The target is a DUF3168 domain-containing protein from Mesorhizobium.

Target sequence: MSAVSLTVNALLEDAGIGALVARRVVPYPIPLKMSLPAIAVAMNAEAETYLLAGASQYPETSVQIHCIATKAGEATDLGEAVKVALRDLHYTTGGADALFSKEPLDFTDFADDLSTHRRVMSFAVRWR

Starting minibinder sequence: SLSAEDTVDVLLVMVKNLEKAHAEFKAAPKGSEEQKELKAIMKENIELLEPYVEQIKDKADPEKIEYVQKKIEENKEFVKNN

Predicted structure:
Amino acid sequence: MSAVSLTVNALLEDAGIGALVARRVVPYPIPLKMSLPAIAVAMNAEAETYLLAGASQYPETSVQIHCIATKAGEATDLGEAVKVALRDLHYTTGGADALFSKEPLDFTDFADDLSTHRRVMSFAVRWR
Amino acid sequence: SLSAEDTVDVLLVMVKNLEKAHAEFKAAPKGSEEQKELKAIMKENIELLEPYVEQIKDKADPEKIEYVQKKIEENKEFVKNN
Repeated sequence: MSAVSLTVNALLEDAGIGALVARRVVPYPIPLKMSLPAIAVAMNAEAETYLLAGASQYPETSVQIHCIATKAGEATDLGEAVKVALRDLHYTTGGADALFSKEPLDFTDFADDLSTHRRVMSFAVRWR
Repeated sequence: SLSAEDTVDVLLVMVKNLEKAHAEFKAAPKGSEEQKELKAIMKENIELLEPYVEQIKDKADPEKIEYVQKKIEENKEFVKNN
């Protein structure tokens, strides 16, 4: 199980997220015809981190959460729900034990055609 | 963007969630608003899964792809008949 799949699973299990996007949580990029609002999860574009054998208690990576909507306010509100769901989360599923912590990256953006807005946030994910 | 291996692992999570919705549909009272809502959720999840499978089917673990495809087809048939 990867950091991205753990993140998708955590978001899909959160009731606050479900109330906003139902089950529209997907790997980045979002399909062209996907209904909004939705969440897309990407691995942060940092170089892959190799851990020394036997040195780490938790593998660690960073994920980007794209909160996508047709209105800027919706994207912002979805981002707040994601922050509530994931910030400082201690998540246990399928034998995995994961810790989420929010990283400083947090910005809003919009598509060139102005039809979609997104809020992008990063979280560090440490799991074993 | 995600590797094909990471993508198929996300698709497995999405299939697990689709299977949960299927089980909830079967448990809900026949003709209920809950069943209608769950059917719509299942249709949407199937539509979300299909383009990702097409993107990675030749690049990811063939056993995982086959499982995801099987679950998509089973749930498409279920939704069509209910």

All structures and effects on binding described here are computed predictions, not laboratory measurements.

## Trial 1: Tyr52

The first substitution is tyrosine 52 to tryptophan, in the binder's second helix. The tyrosine lies against the target's Val26, Pro27 and Pro31 and hydrogen-bonds to the backbone of Pro27 and Pro29. With tryptophan, the complex is predicted to form less readily, and the starting design remains the current lead. The variant cannot be placed reliably on the target. Tryptophan is bulkier and has no hydroxyl, so it probably cannot reproduce the tyrosine's fit and hydrogen bonds together.

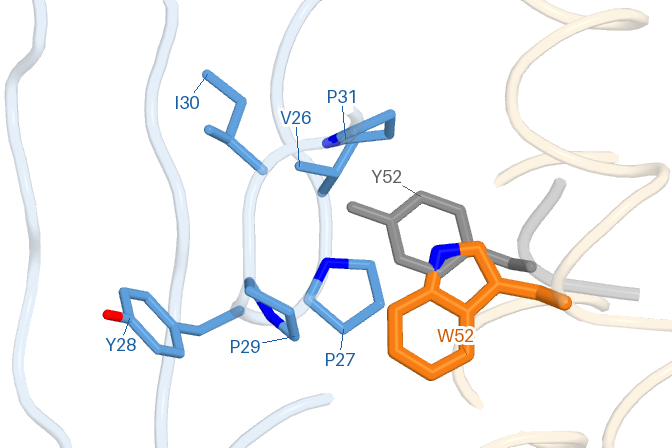
Tyrosine 52 to tryptophan near target residues Val26 to Pro31, with the old side chain gray, the new one orange and the target's residues blue. Here and below, any dashes link polar atoms that lie close in one sampled model; only those that persist from model to model count as bonds in the text.

## Trial 2: Ile41

Isoleucine 41, which rests against the target's Arg23 from the second helix, changes to lysine. The prediction is a regression from the current lead, and lysine is dropped. No dependable binding mode emerges, plausibly because a positive charge beside the arginine is repelled.

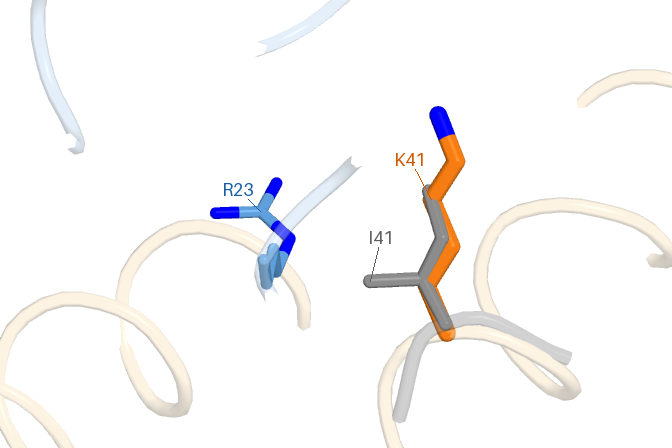
Isoleucine 41 to lysine, with the target's Arg23.

## Trial 3: Asn45

One turn along, asparagine 45 only grazes the target's Arg23. Asparagine 45 to glutamine gives a far better predicted binder, which becomes the current lead. Gln45 lies against Arg23 and hydrogen-bonds to its backbone, while the binder's Leu48 gains contact with the target's Pro31. The likely benefit is fuller contact with this arginine's loop, though the hydrogen bond need not be the cause.

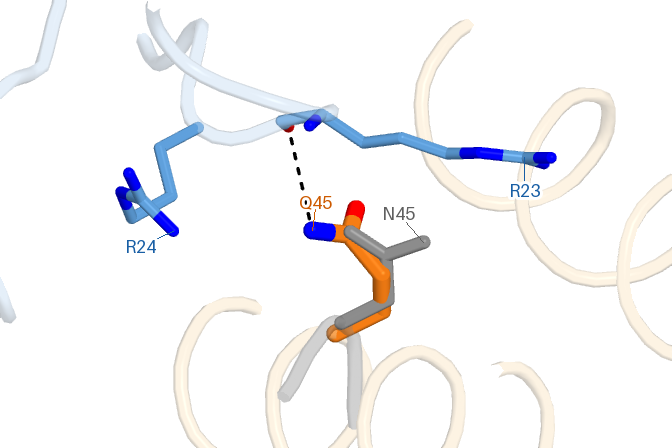
Asparagine 45 to glutamine, with the target's Arg23 and Arg24.

## Trial 4: Gln45 and Leu48

This trial combines glutamine 45 to phenylalanine with leucine 48 to tryptophan. Gln45 holds the target's Arg23, and Leu48 sits against its Pro31 and Met34. The pair appears highly detrimental to predicted binding and is discarded. The position of the binder becomes uncertain. Two large rings on neighboring turns may crowd the second helix off the target, but I cannot assign the damage to either alone.

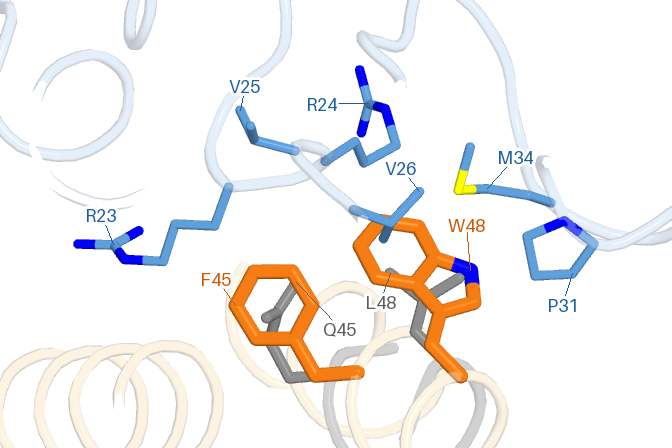
Glutamine 45 to phenylalanine and leucine 48 to tryptophan, with the target's Arg23 to Val26, Pro31 and Met34.

## Trial 5: Val10

In the first helix, valine 10 nestles among Val4, Ser5 and Val8 of a target helix and Pro27 of a target strand. Upon changing valine 10 to glutamine, the complex is predicted to form far less readily, so valine stays. There is no trustworthy arrangement to inspect. I suspect this largely nonpolar site has neither room for the longer side chain nor enough partners for its amide.

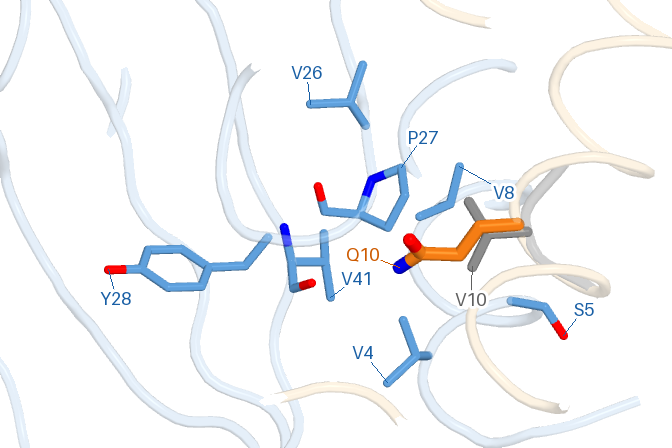
Valine 10 to glutamine, laid onto the earlier design's pose, with target residues including Val4, Ser5, Val8 and Pro27.

## Trial 6: Asp6

Aspartate 6, a turn earlier, brushes the target's Ser2 and Met43. The substitution of aspartate 6 to glutamate is a predicted step back from the current lead and is not kept. Glu6 retains only a faint contact with Met43. The longer side chain may carry its carboxylate away from Ser2, although such marginal contacts explain little.

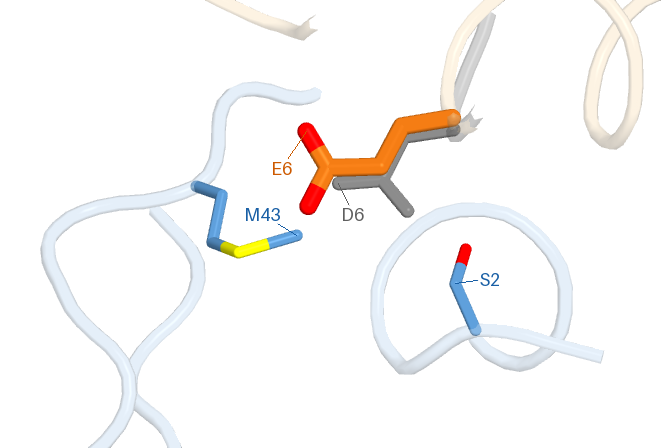
Aspartate 6 to glutamate, with the target's Ser2 and Met43.

## Trial 7: Asn17 and Glu24

Asparagine 17 and glutamate 24, both in the first helix, each change to methionine. Asn17 touches the target's Leu12 and Arg23 and hydrogen-bonds to the arginine, while Glu24 forms a salt bridge with it. The result is a far worse predicted binder, and both original residues stay. The variant finds no well-defined place on the target. Methionine can replace neither polar interaction, so Arg23 probably loses much of its support, though the two losses cannot be weighed separately.

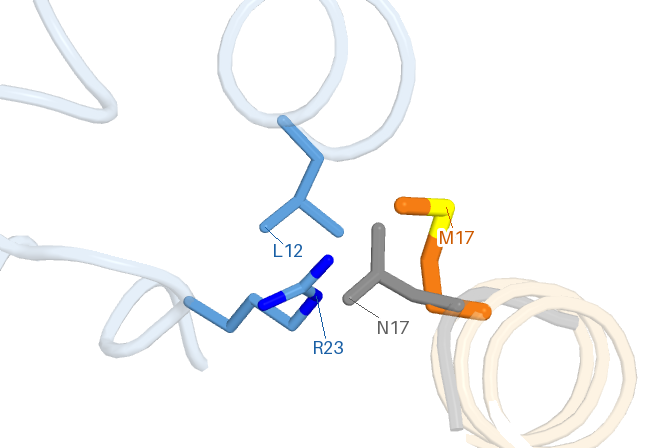
Asparagine 17 to methionine, one of the two substitutions, with the target's Leu12 and Arg23.

## Trial 8: Met14

Methionine 14 reaches from the first helix to the target's Val26. Methionine 14 to leucine appears detrimental to predicted binding, and methionine is retained. Leu14 only skims Val8, Leu12 and Val25. The binder's Leu2 also loses the target's Pro27 and Ala42, and its Lys16 loses a hydrogen bond to the target's Asn9. A shorter, branched side chain may seat the whole helix differently.

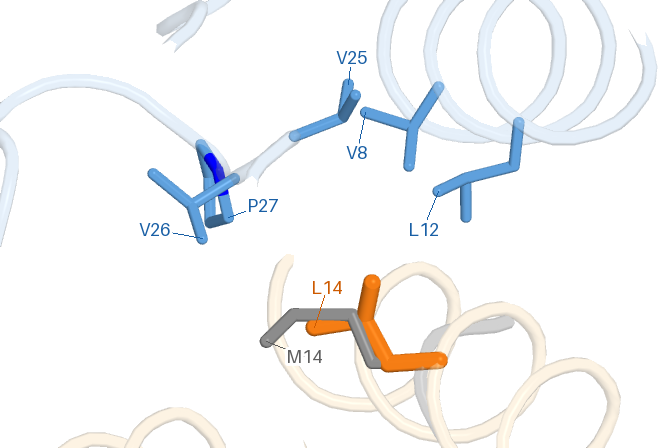
Methionine 14 to leucine, with the target's Val8, Leu12 and Val25 to Pro27.

## Trial 9: Asp6 and Pro62

Aspartate 6 to asparagine comes together with proline 62 to lysine. Asp6 lightly contacts the target's Ser2 and Met43, whereas Pro62, in the third helix, has no lasting contact with the target. With both substitutions, the complex is predicted to form more readily, and this design becomes the current lead. Asn6 hydrogen-bonds to Ser2, while Lys62 stays out of the interface. The short, neutral amide may suit that spot, but replacing the proline could also affect the binder's fold, so neither substitution can claim the gain alone.

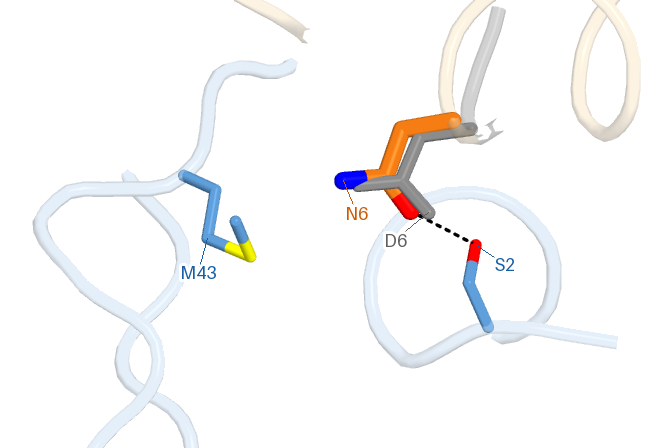
Aspartate 6 to asparagine, with the target's Ser2 and Met43.

## Trial 10: Glu44

Glutamate 44, in the second helix, lies along the target's Arg24 and forms a salt bridge with it. Glutamate 44 to phenylalanine is a large predicted regression from the current lead and is set aside. The modelled complex is too uncertain to read. An aromatic ring can stack against arginine, but here it seems a poor replacement for a complementary charge.

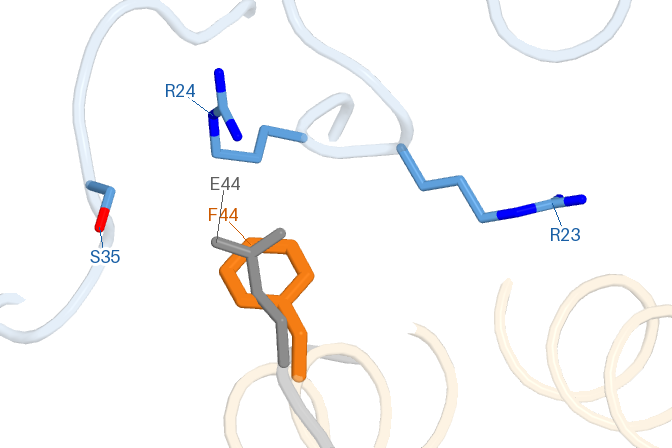
Glutamate 44 to phenylalanine, with the target's Arg23, Arg24 and Ser35.

## Trial 11: Pro51

Proline 51, in the second helix, meets the target's Pro31. Proline 51 to glutamate brings essentially no change in predicted binding, so the current lead keeps its proline. Glu51 touches Pro31 too, presumably through its methylene groups, which suggests that this contact does not require a ring.

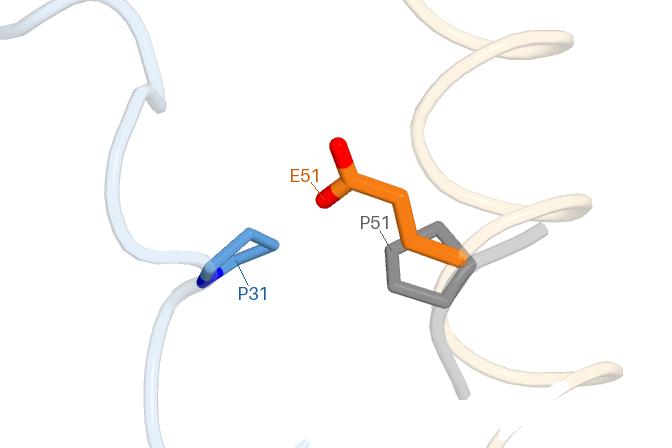
Proline 51 to glutamate, with the target's Pro31.

## Trial 12: Leu2

Leucine 2, in the binder's N-terminal loop, spans the target's Val4, Pro27, Ala42 and Met43. Leucine 2 to valine appears to weaken predicted binding and is not adopted. Val2 keeps only a glancing contact with Met43, and the hydrogen bond from the binder's Asn6 to the target's Ser2 disappears. Valine is probably too short to fill this hydrophobic patch and steady the start of the binder.

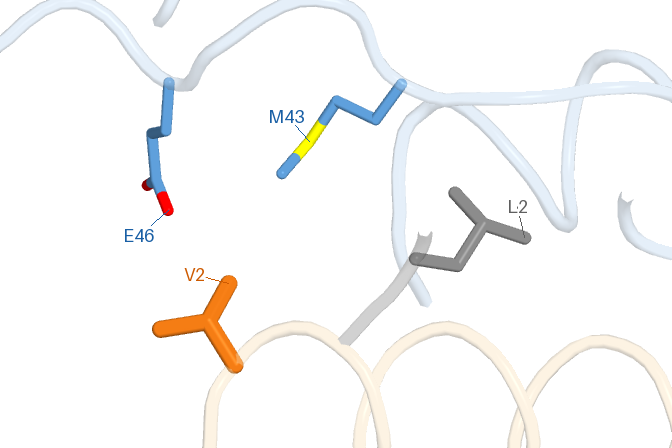
Leucine 2 to valine, with the old binder laid onto the new pose and the target's Met43 and Glu46 drawn.

## Trial 13: Gln45

In the current lead, glutamine 45 hydrogen-bonds to the backbone of the target's Arg23. Upon changing glutamine 45 to isoleucine, the complex is predicted to form about as readily, and glutamine stays. Ile45 rests against Arg23, and the binder's Asn17 gains close contact with that arginine. Since an isoleucine side chain cannot hydrogen-bond, nonpolar contact seems able to stand in for the bond here.

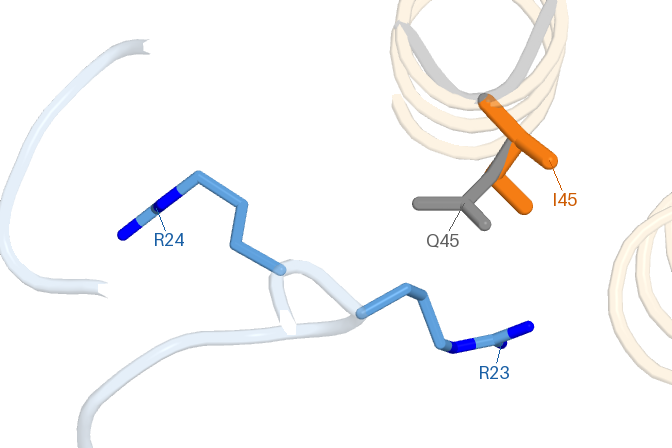
Glutamine 45 to isoleucine, with the target's Arg23 and Arg24.

## Trial 14: Val10

Valine 10 to glutamine is tried again, now with Asn6 and Lys62 in the binder. The valine still sits among the target's Val4, Ser5, Val8 and Pro27. The prediction falls far below the current lead, and valine is kept. Once more the binder cannot be positioned with any certainty, which strengthens the inference that this site needs a compact, nonpolar side chain.

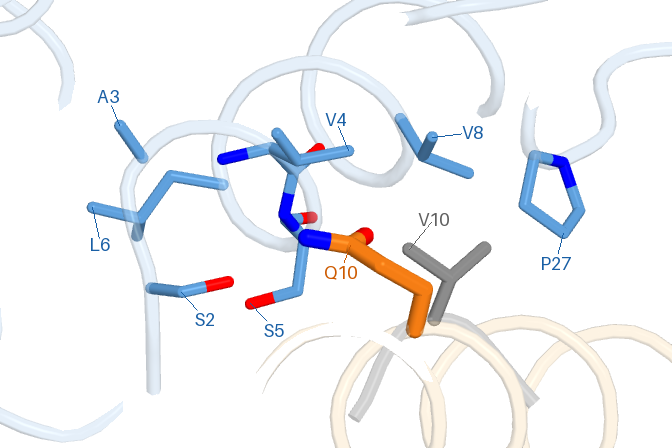
Valine 10 to glutamine, laid onto the earlier design's pose, with the target's Ser2 to Leu6, Val8 and Pro27.

## Trial 15: Ile41

Isoleucine 41 still leans on the target's Arg23. Isoleucine 41 to glutamine gives a better predicted binder, which takes over as the current lead. Gln41 contacts Ala22 and Arg23 and hydrogen-bonds to the arginine. The binder's Asn17 and Ala21 also close against Arg23, although Gln45 loses its hydrogen bond to that residue's backbone. A neutral amide can accept a hydrogen bond from arginine, which isoleucine cannot, and it avoids the repulsion that probably penalized lysine.

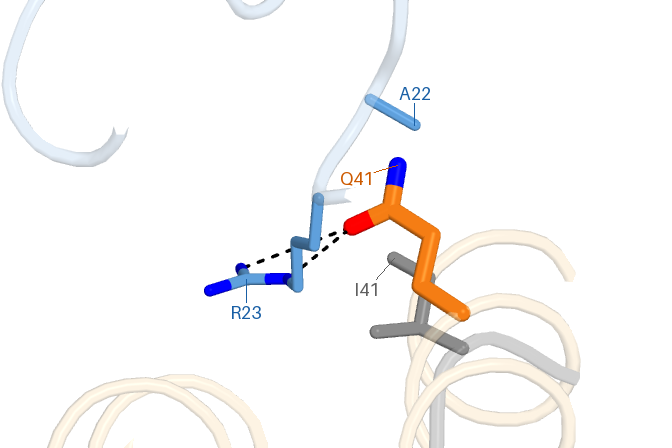
Isoleucine 41 to glutamine, with the target's Ala22 and Arg23.

## Trial 16: Pro51

Proline 51 to glutamate returns, now alongside Gln41, with the proline still against the target's Pro31. This time it appears beneficial to predicted binding and is carried forward. Glu51 keeps the Pro31 contact, and the differences lie elsewhere. The binder's Thr7 meets the target's Pro27, Glu44 hydrogen-bonds to Ser35, and Gln45 regains its bond to the Arg23 backbone, while Leu48 loses contact with Arg24. Removing a proline may let the second helix settle differently, but the contacts do not explain why the same substitution was neutral without Gln41.

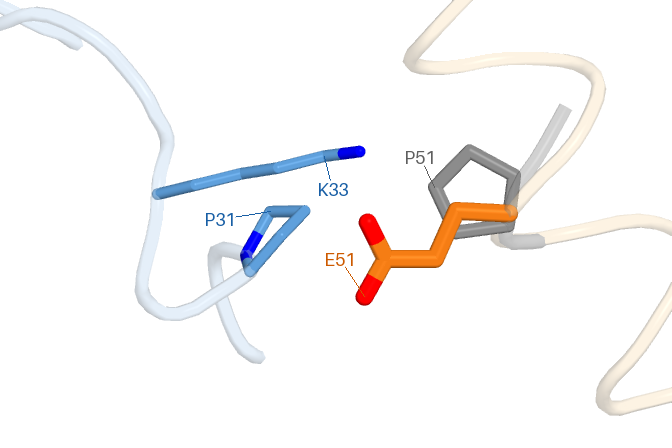
Proline 51 to glutamate, with the target's Pro31 and Lys33.

## The resulting design

The best design overall comes from trial 16 and carries Asn6, Gln41, Gln45, Glu51 and Lys62. It is predicted to bind far better than the starting design, and its interface is modelled with confidence.

Final sequence: SLSAENTVDVLLVMVKNLEKAHAEFKAAPKGSEEQKELKAQMKEQIELLEEYVEQIKDKADKEKIEYVQKKIEENKEFVKNN

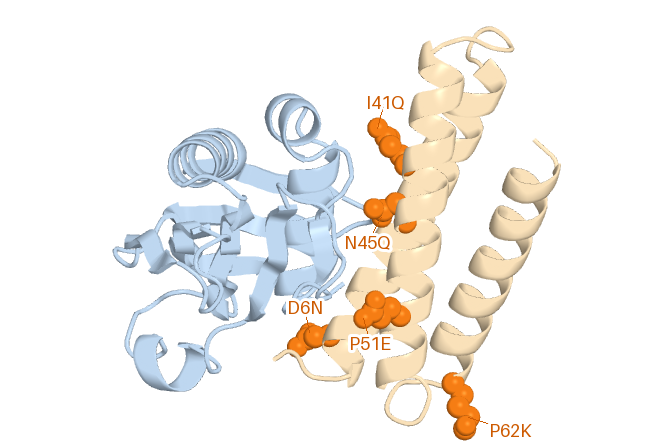
The final complex, with the target pale blue, the binder pale orange and the side chains that differ from the start as orange spheres.

## What this target wants

The predictions favor a binder that fits closely onto the hydrophobic surface around the target's Val4, Val8, Val26, Pro27 and Pro31. That means leucine's reach at binder position 2, a compact valine at 10, a flexible methionine at 14, and a tyrosine at 52 that also hydrogen-bonds to the target's backbone. Leu48 completes this surface at Pro31 and Met34.

At the target's Arg23 and Arg24, the predictions favor acids and neutral amides: Asn17, Glu24 and Gln41 for the first arginine, and Glu44 for the second. Position 45 does about equally well with glutamine or isoleucine. Asparagine at 6 is favored, though tested only together with Lys62, and glutamate at 51 helps only in the design carrying Gln41.

The predictions argue against a positive charge at 41, glutamine at 10, glutamate at 6, shorter side chains at 2 or 14, and nonpolar replacements for Glu44 or the Asn17 and Glu24 pair. They also disfavor added aromatic bulk along the second helix, whether at 52 or at 45 and 48 together.